# A nanobody against a DUF3846 domain-containing protein

A tryptophan on a short helix is the landmark of this site on the target, a DUF3846 domain-containing protein. A leucine, a glutamate and an asparagine share its helix, and hydrophobic side chains line the strands nearby. The binder is a nanobody of 122 residues. All structures and binding effects described here are inferred by computation, not observed.

Target sequence: MDFTIPITLNGITSERILQMKGILAEPGKAPVIASLPDSLWAIENRLGVPCEMIVLPRTPAVLFVGRYDGLIQPASRLNRKYRGRQLYGSILCYGWKGNNIQPMSKDVQTEMLDRLKGAEVEV

Starting nanobody: QVQLQESGGGLVQAGGSLRLSCAASGTISKDDNMGWYRQAPGKERELVAGIDSGGITTYADSVKGRFTISRDNAKNTVYLQMNSLKPEDTAVYYCAVRAFRLDPYGRMVSYWGQGTQVTVSS

Modelled complex:
Amino acid sequence: MDFTIPITLNGITSERILQMKGILAEPGKAPVIASLPDSLWAIENRLGVPCEMIVLPRTPAVLFVGRYDGLIQPASRLNRKYRGRQLYGSILCYGWKGNNIQPMSKDVQTEMLDRLKGAEVEV
Amino acid sequence: QVQLQESGGGLVQAGGSLRLSCAASGTISKDDNMGWYRQAPGKERELVAGIDSGGITTYADSVKGRFTISRDNAKNTVYLQMNSLKPEDTAVYYCAVRAFRLDPYGRMVSYWGQGTQVTVSS
């Protein structure tokens, strides 16, 4: 799932990493630091369905989740709730600034690991 | 506002090729992401291929090596070259422009075309 592009600088070939560190929260599991896709389409490819984002109001962070168009029974497992919304499948969390994803600072990372730890999945 | 018009769909035999085009009208930011989705009856819409503002492409595993996405920024047009088509590629294909922005209702800014049918016979 990692994407790289070779680039050549001064006769030296290297690969550009198409990932950034974020937080992965899978259903029924504690949140973990993970290397996550660094583009919208790669995020959607990872989620397997069109994505939706939840920009957090007081933390420079964003959640990406799969968008299930009102289906009676979503194909993925229930993960966590956020402000009354049931979130299904994987949750990908990134830093957020200026309408773009970015790596999280250490403080934001620690806060988001804690905030995602308390979420509970109902079956 | 952005309007998207797909073309190039149709009926083709397995192993054949089609080239889809999607022309966007209106103003598209250079930071907007263009891509192709597909939806077969009774299934969820899925990403096929996308190209971001920096030109980085992403493909679904099921189409890697067979499909190629490209973008002509001067024409605000995105293309999908589909080679070695299989019956399981049969679907309505939708062009999309999506952005890391929220609309006033808190939803991701997304523009969708009306879709073009691709049917691959065996």
């Amino acid at each position: 799932m990692d994407f790289t592009i070779p680039i050549t600088l001064n006769g030296i070939t290297s690969e550009r990493i198409l990932q950034m560190k974020g937080i992965l929260a899978e259903p029924g599991k504690a949140p973990v630091i993970a290397s996550l896709p660094d583009s919208l389409w790669a995020i959607e490819n990872r989620l397997g369905v069109p994505c939706e984002m939840i920009v957090l109001p007081r933390t420079p962070a964003v959640l990406f989740v799969g968008r299930y168009d009102g289906l009676i029974q979503p194909a993925s497992r229930l993960n966590r709730k956020y402000r009354g919304r049931q979130l299904y499948g994987s949750i990908l969390c990134y830093g957020w600034k200026g309408n773009n994803i970015q790596p999280m600072s250490k403080d934001v990372q620690t806060e988001m690991l804690d905030r995602l730890k308390g979420a509970e999945v109902e079956v | 506002q952005v309007q998207l018009q797909e073309s190039g769909g149709g009926l083709v035999q397995a192993g054949g090729s089609l080239r889809l085009s999607c022309a966007a009208s209106g103003t598209i930011s250079k930071d907007d992401n263009m891509g192709w989705y597909r939806q077969a009856p009774g299934k969820e819409r899925e990403l096929v291929a996308g190209i971001d503002s920096g030109g980085i492409t992403t493909y679904a595993d099921s189409v890697k090596g067979r499909f190629t996405i490209s973008r002509d920024n001067a024409k605000n047009t995105v293309y999908l070259q589909m080679n070695s088509l299989k019956p399981e590629d049969t679907a309505v294909y939708y062009c999309a422009v999506r952005a890391f922005r929220l609309d006033p209702y808190g939803r991701m800014v997304s523009y969708w075309g009306q879709g073009t049918q691709v049917t691959v016979s065996s």

Numbering runs sequentially along each chain and follows no antibody scheme. At the start, target W41 is surrounded by binder N33, Y37, L47, T58 and R98, while CDR3 reaches across to the target's strands. Both chains have an E44. Each design is built on the incumbent, the best design so far, and compared with it.

## CDR2 and CDR3 along the helix and strand

The first design is G50V+M108H. Binder G50, in CDR2, only grazes target W41. M108, in CDR3, lies against target L40, C51, E52 and M53, and its backbone hydrogen-bonds to E52. Relative to the incumbent, predicted binding deteriorates sharply. No reliable pose emerges, so there are no new contacts to read. Valine may crowd W41, or polar histidine may suit the methionine's greasy surroundings poorly, but the two effects cannot be separated.

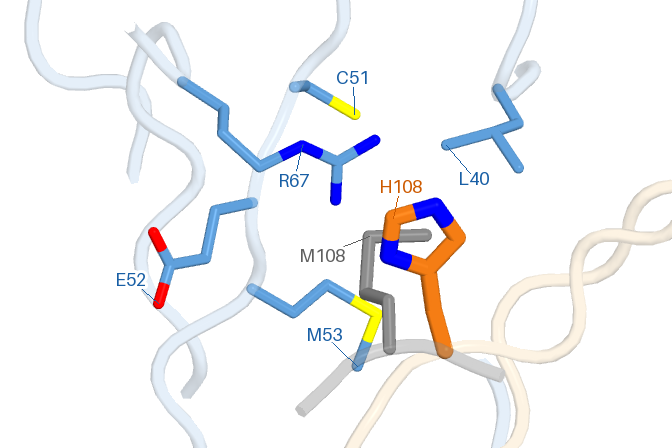
M108H with target L40, C51, E52, M53 and R67, showing the old side chain in gray, the new one in orange and target residues in blue. Here and below, any dashes link polar atoms that lie close in one sampled model; only those that persist from model to model count as bonds in the text.

M108L changes that same methionine alone, where it spans target L40 and the C51–M53 strand. Per the model, binding moves downward from the incumbent. Leucine keeps L40 and M53 but gives up C51 and E52, backbone hydrogen bond included. Binder Y37 also stops packing against target E44, and binder L102 leaves target V55. Hydrophobicity alone seems insufficient here: a shorter, branched side chain probably cannot follow the strand as methionine does.

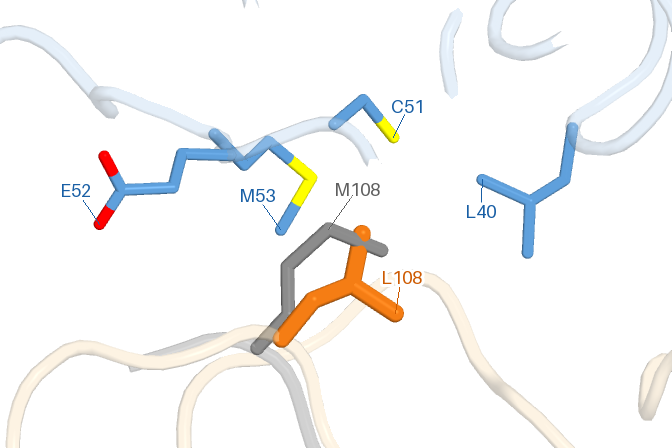
M108L with target L40, C51, E52 and M53.

T58Y replaces a CDR2 threonine that rests on target W41 and N45. In silico, its affinity is on par with the incumbent's. Tyrosine keeps both contacts and adds a hydrogen bond to N45, while binder R98 picks up target L40. However, binder L47 parts from N45, and the backbone hydrogen bonds from binder I51 to W41 and binder Y59 to N45 disappear. Gains and losses plausibly cancel, and the change is not kept.

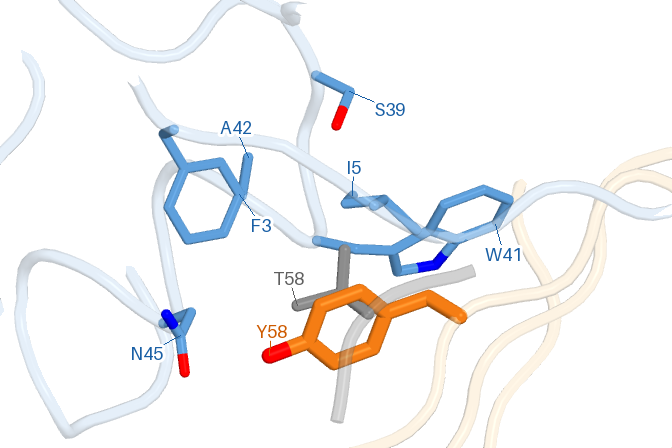
T58Y with target residues including W41, A42 and N45.

R107T alters a CDR3 arginine that just brushes target E52. Grafting it onto the incumbent leaves the predicted grip about the same. Threonine makes no lasting contact. Binder F100 gains target I101, and binder M108 loses both its packing and its hydrogen bond with E52. Despite their opposite charges, R107 and E52 apparently contribute little as a pair. The result also suggests that losing E52 does not by itself explain M108L. The incumbent stays.

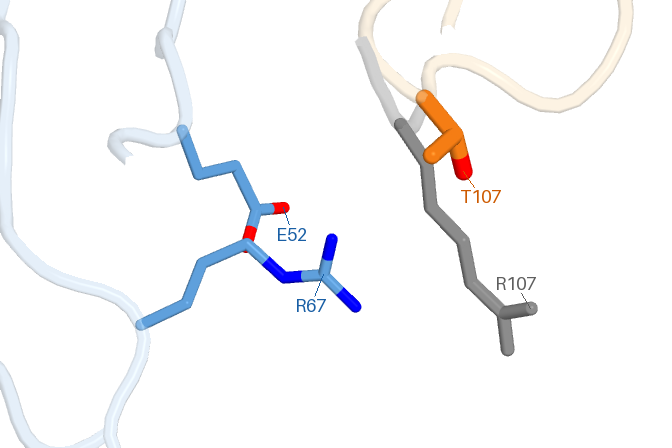
R107T with target E52 and R67.

## CDR3 between the helix and the strands

R98Y replaces an arginine that packs against target W41, forms a salt bridge with target E44 and hydrogen-bonds to the backbone of target C51. It also sits near a like charge, target R67. For this design, predicted affinity falls far below the incumbent's, and the model cannot place the binder with confidence. Tyrosine could in principle stack on a tryptophan, but it has no charge to offer E44. Any relief from the nearby R67 appears too small to compensate.

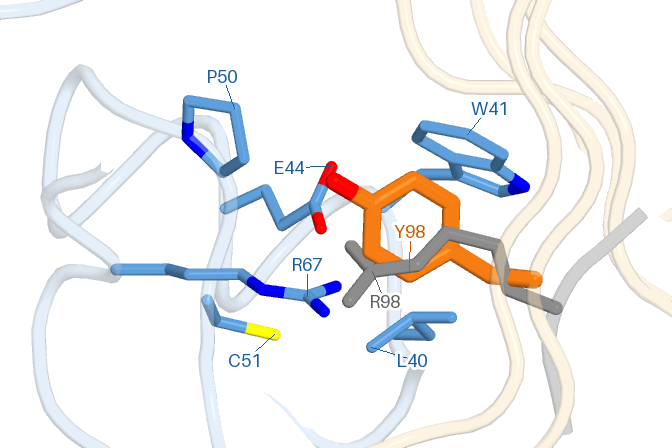
R98Y with target L40, W41, E44, P50, C51 and R67.

F100S changes a phenylalanine nestled against target L40, F64 and W96. It seems from the prediction that this design binds less strongly than the incumbent. The pose shifts, and the serine's contact is a backbone-to-backbone hydrogen bond with target I7. Binder E44 now reaches target A75 and S76, while binder Y37 and I51 lose W41 and binder I56 loses target I5. A small polar side chain probably leaves the hydrophobic patch unfilled, allowing the binder to slide.

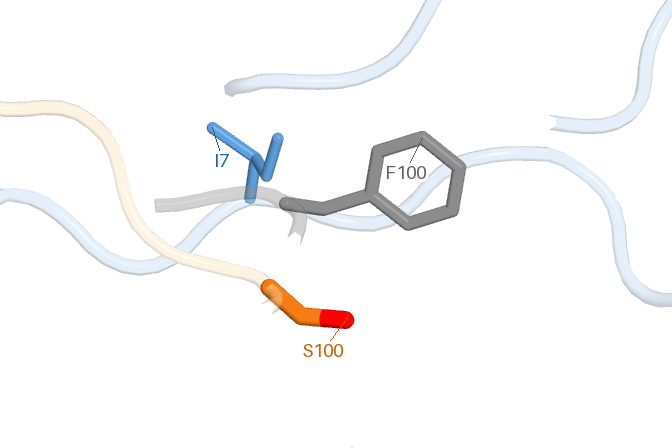
F100S with target I7, the old binder laid onto the new pose.

R98Q+L102V pairs a change at the arginine linking target W41, E44 and C51 with one at a leucine lying on target M53 and V55. Modelled binding deteriorates greatly relative to the incumbent, with no trustworthy pose. Glutamine can donate hydrogen bonds but cannot form a salt bridge, and valine has less reach than leucine. Either could contribute, so this design says little about position 102 alone.

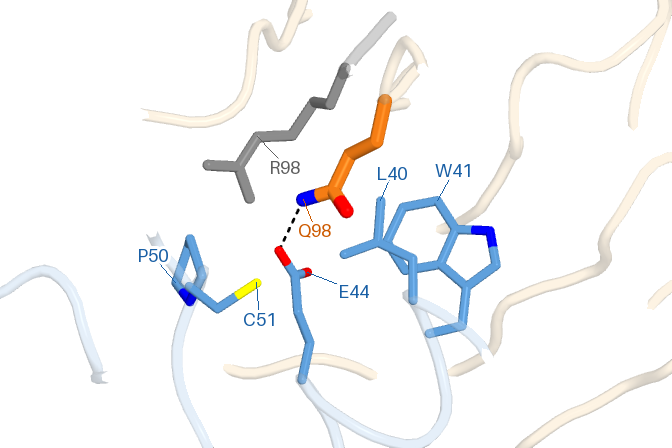
R98Q with target L40, W41, E44, P50 and C51.

R98N changes only the arginine, again at its junction with target W41, E44 and C51. Per the model, binding moves steeply downward from the incumbent, and the complex has no well-defined arrangement. Asparagine is polar but short and neutral, so it is unlikely to span the distance between helix and strand.

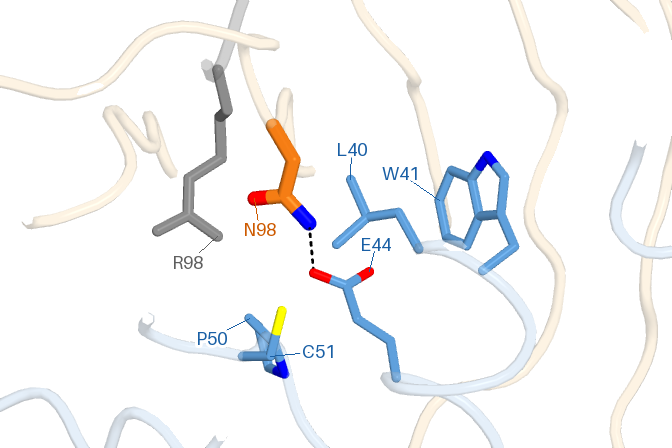
R98N with target L40, W41, E44, P50 and C51.

R98F puts a purely hydrophobic ring where the arginine meets target W41, E44 and C51. In silico, affinity declines far below the incumbent's, again without a dependable pose. Neither aromatic nor amide side chains stand in for arginine. The likely common cause is the loss of a long, positively charged group that can pair with target E44 while reaching the C51 backbone.

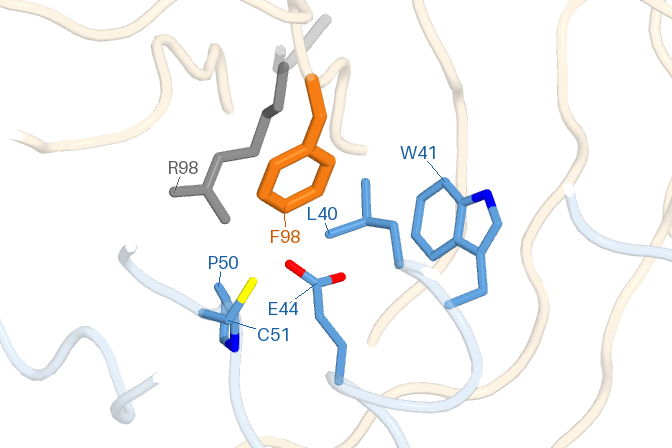
R98F with target L40, W41, E44, P50 and C51.

## The return arm of CDR3, and CDR1

G106S adds a small side chain to a CDR3 position that skims target E52 and M53. Grafting it onto the incumbent leaves the modelled grip essentially unchanged. Serine makes only glancing contact with E52. This position appears to have room for a hydroxyl but no use for one, and the change is not kept.

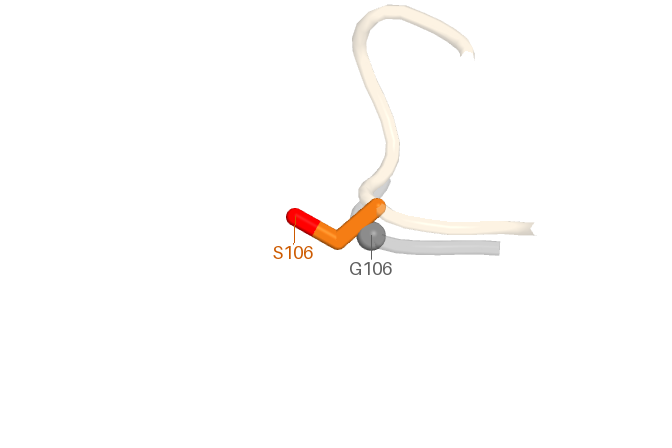
G106S, with no target residue close enough to be drawn.

R98Y+M108E changes both the arginine paired with target E44 and the methionine lying across target L40 and C51–M53. For this design, predicted affinity falls a long way below the incumbent's, and no credible pose is found. R98Y alone already does as much, so the glutamate's own effect is hidden, although a negative charge beside L40, M53 and E52 is chemically unpromising.

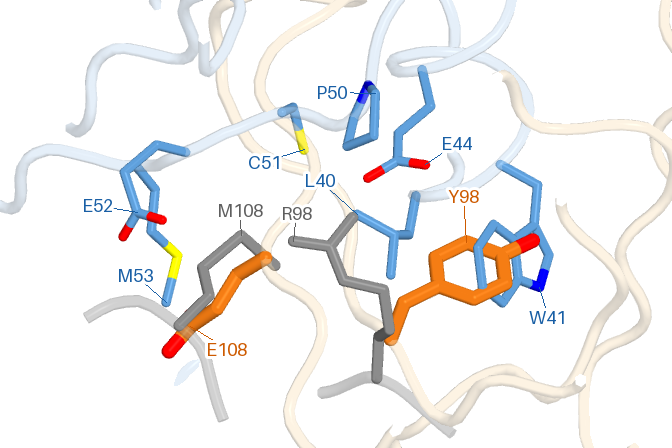
R98Y+M108E laid onto the earlier design's pose, with target L40, W41, E44 and P50 through M53.

M34L changes a CDR1 residue whose backbone hydrogen-bonds to target W41. It seems, computationally, to bind about as strongly as the incumbent. Leucine is left only grazing W41, and binder L47 loses target N45. Position 34 usually points into a nanobody's core, which may be why another hydrophobic side chain is tolerated. The lost contacts appear dispensable, and the incumbent stays.

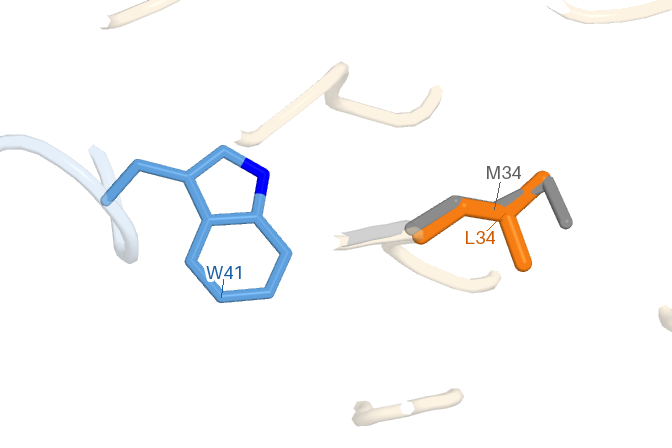
M34L with target W41.

## The hydrophobic patch and the CDR2 edge

F100M revisits the phenylalanine set against target L40, F64 and W96. Relative to the incumbent, predicted binding improves. Methionine keeps L40 and F64 and trades W96 for M53, while binder M108 loses its backbone hydrogen bond to target E52. Taken with F100S, this suggests that the patch needs a sizeable hydrophobic side chain, and that a flexible one fits it better than a rigid ring. F100M is carried forward as the new incumbent.

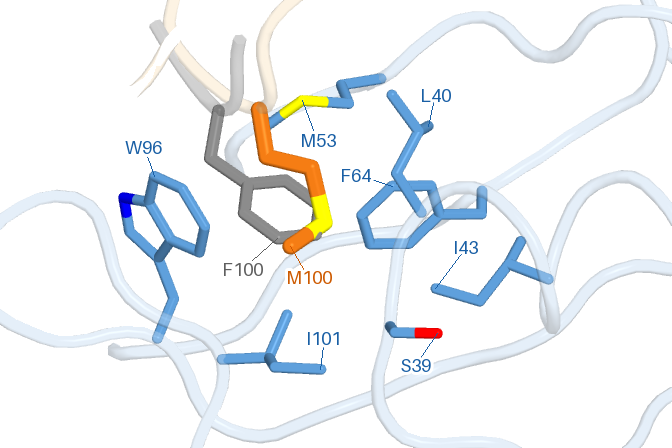
F100M with target residues including L40, M53, F64, W96 and I101.

G54K introduces a long, charged side chain at a CDR2 position with no persistent target contact. Per the model, binding moves neither up nor down from the F100M incumbent. Lysine finds no partner either and probably faces solvent. The backbone hydrogen bond between binder M34 and target W41 reappears, with no evident benefit. The change is not kept.

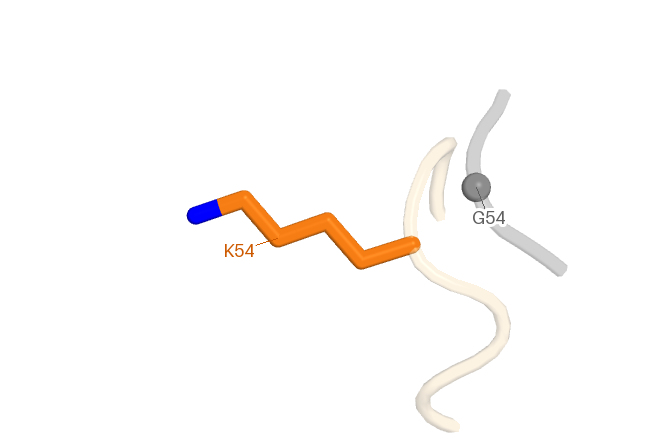
G54K, with no target residue close enough to be drawn.

Y59T shrinks a CDR2 residue whose backbone hydrogen-bonds to target N45. In silico, affinity is on par with the incumbent's. Threonine retains only a faint contact with N45, so neither the ring nor that hydrogen bond appears essential. The incumbent stays.

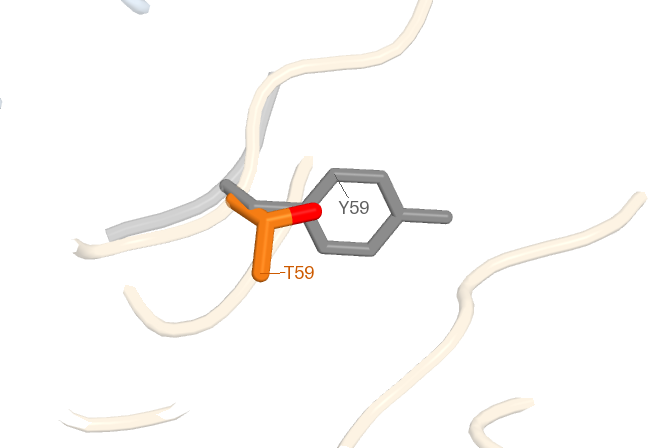
Y59T, with no target residue close enough to be drawn.

T58D+R101K changes the CDR2 threonine, which in the incumbent rests on target W41, and a CDR3 arginine that scarcely reaches target M53. Grafting the pair onto the incumbent improves its predicted grip. Aspartate stays against W41 and hydrogen-bonds to target N45. Lysine packs against target N99 and hydrogen-bonds to both its backbone and target N100. New polar links on opposite sides of the interface could explain the gain, but neither change is tested alone, and T58Y also bonds to N45 without a net benefit. Both changes are carried forward.

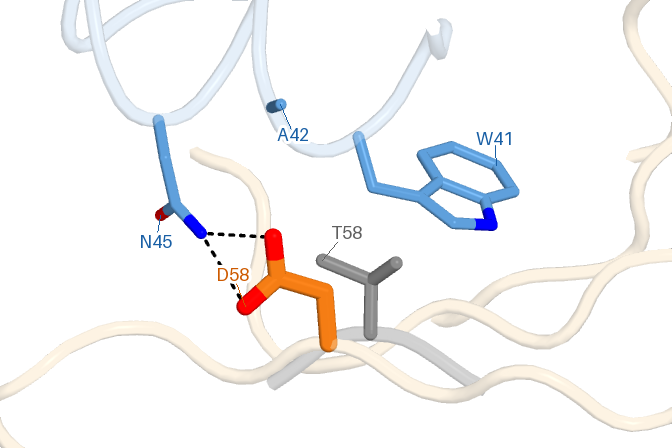
T58D with target W41, A42 and N45.

## The whole interface

The best design is T58D+F100M+R101K. It is predicted to bind far better than the starting nanobody, with a confidently modelled interface.

Final nanobody: QVQLQESGGGLVQAGGSLRLSCAASGTISKDDNMGWYRQAPGKERELVAGIDSGGITDYADSVKGRFTISRDNAKNTVYLQMNSLKPEDTAVYYCAVRAMKLDPYGRMVSYWGQGTQVTVSS

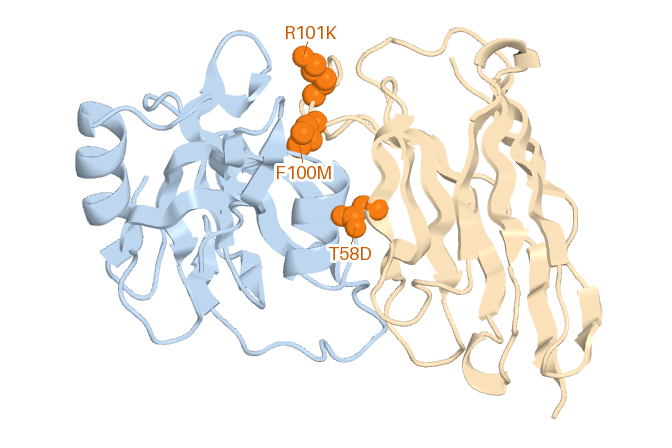
The whole final complex, with the target in pale blue, the binder in pale orange and the side chains that differ from the start as orange spheres.

The predictions favor, above all, arginine at binder position 98, paired with target E44 and bonded to the C51 backbone. Around it, binder N33, L47 and D58 pack against target W41, and binder Y37 hydrogen-bonds to target E44.

Long, flexible hydrophobic side chains are favored over target L40 and the strands. Methionine does best among the residues tried at binder positions 100 and 108. In the final model, M100 meets target S39, L40, F64 and I101, while M108 covers L40 and C51–M53. Binder L102 lies between them and the rim, on target M53, V55 and W96.

At the edges, the predictions favor binder D58 and K101 as a pair, offering hydrogen bonds to target N45, N99 and N100. Binder positions 34, 54, 59, 106 and 107 tolerate the changes tried but gain nothing from them. The models argue against neutral replacements at 98, a small polar residue at 100 and a shorter, branched one at 108.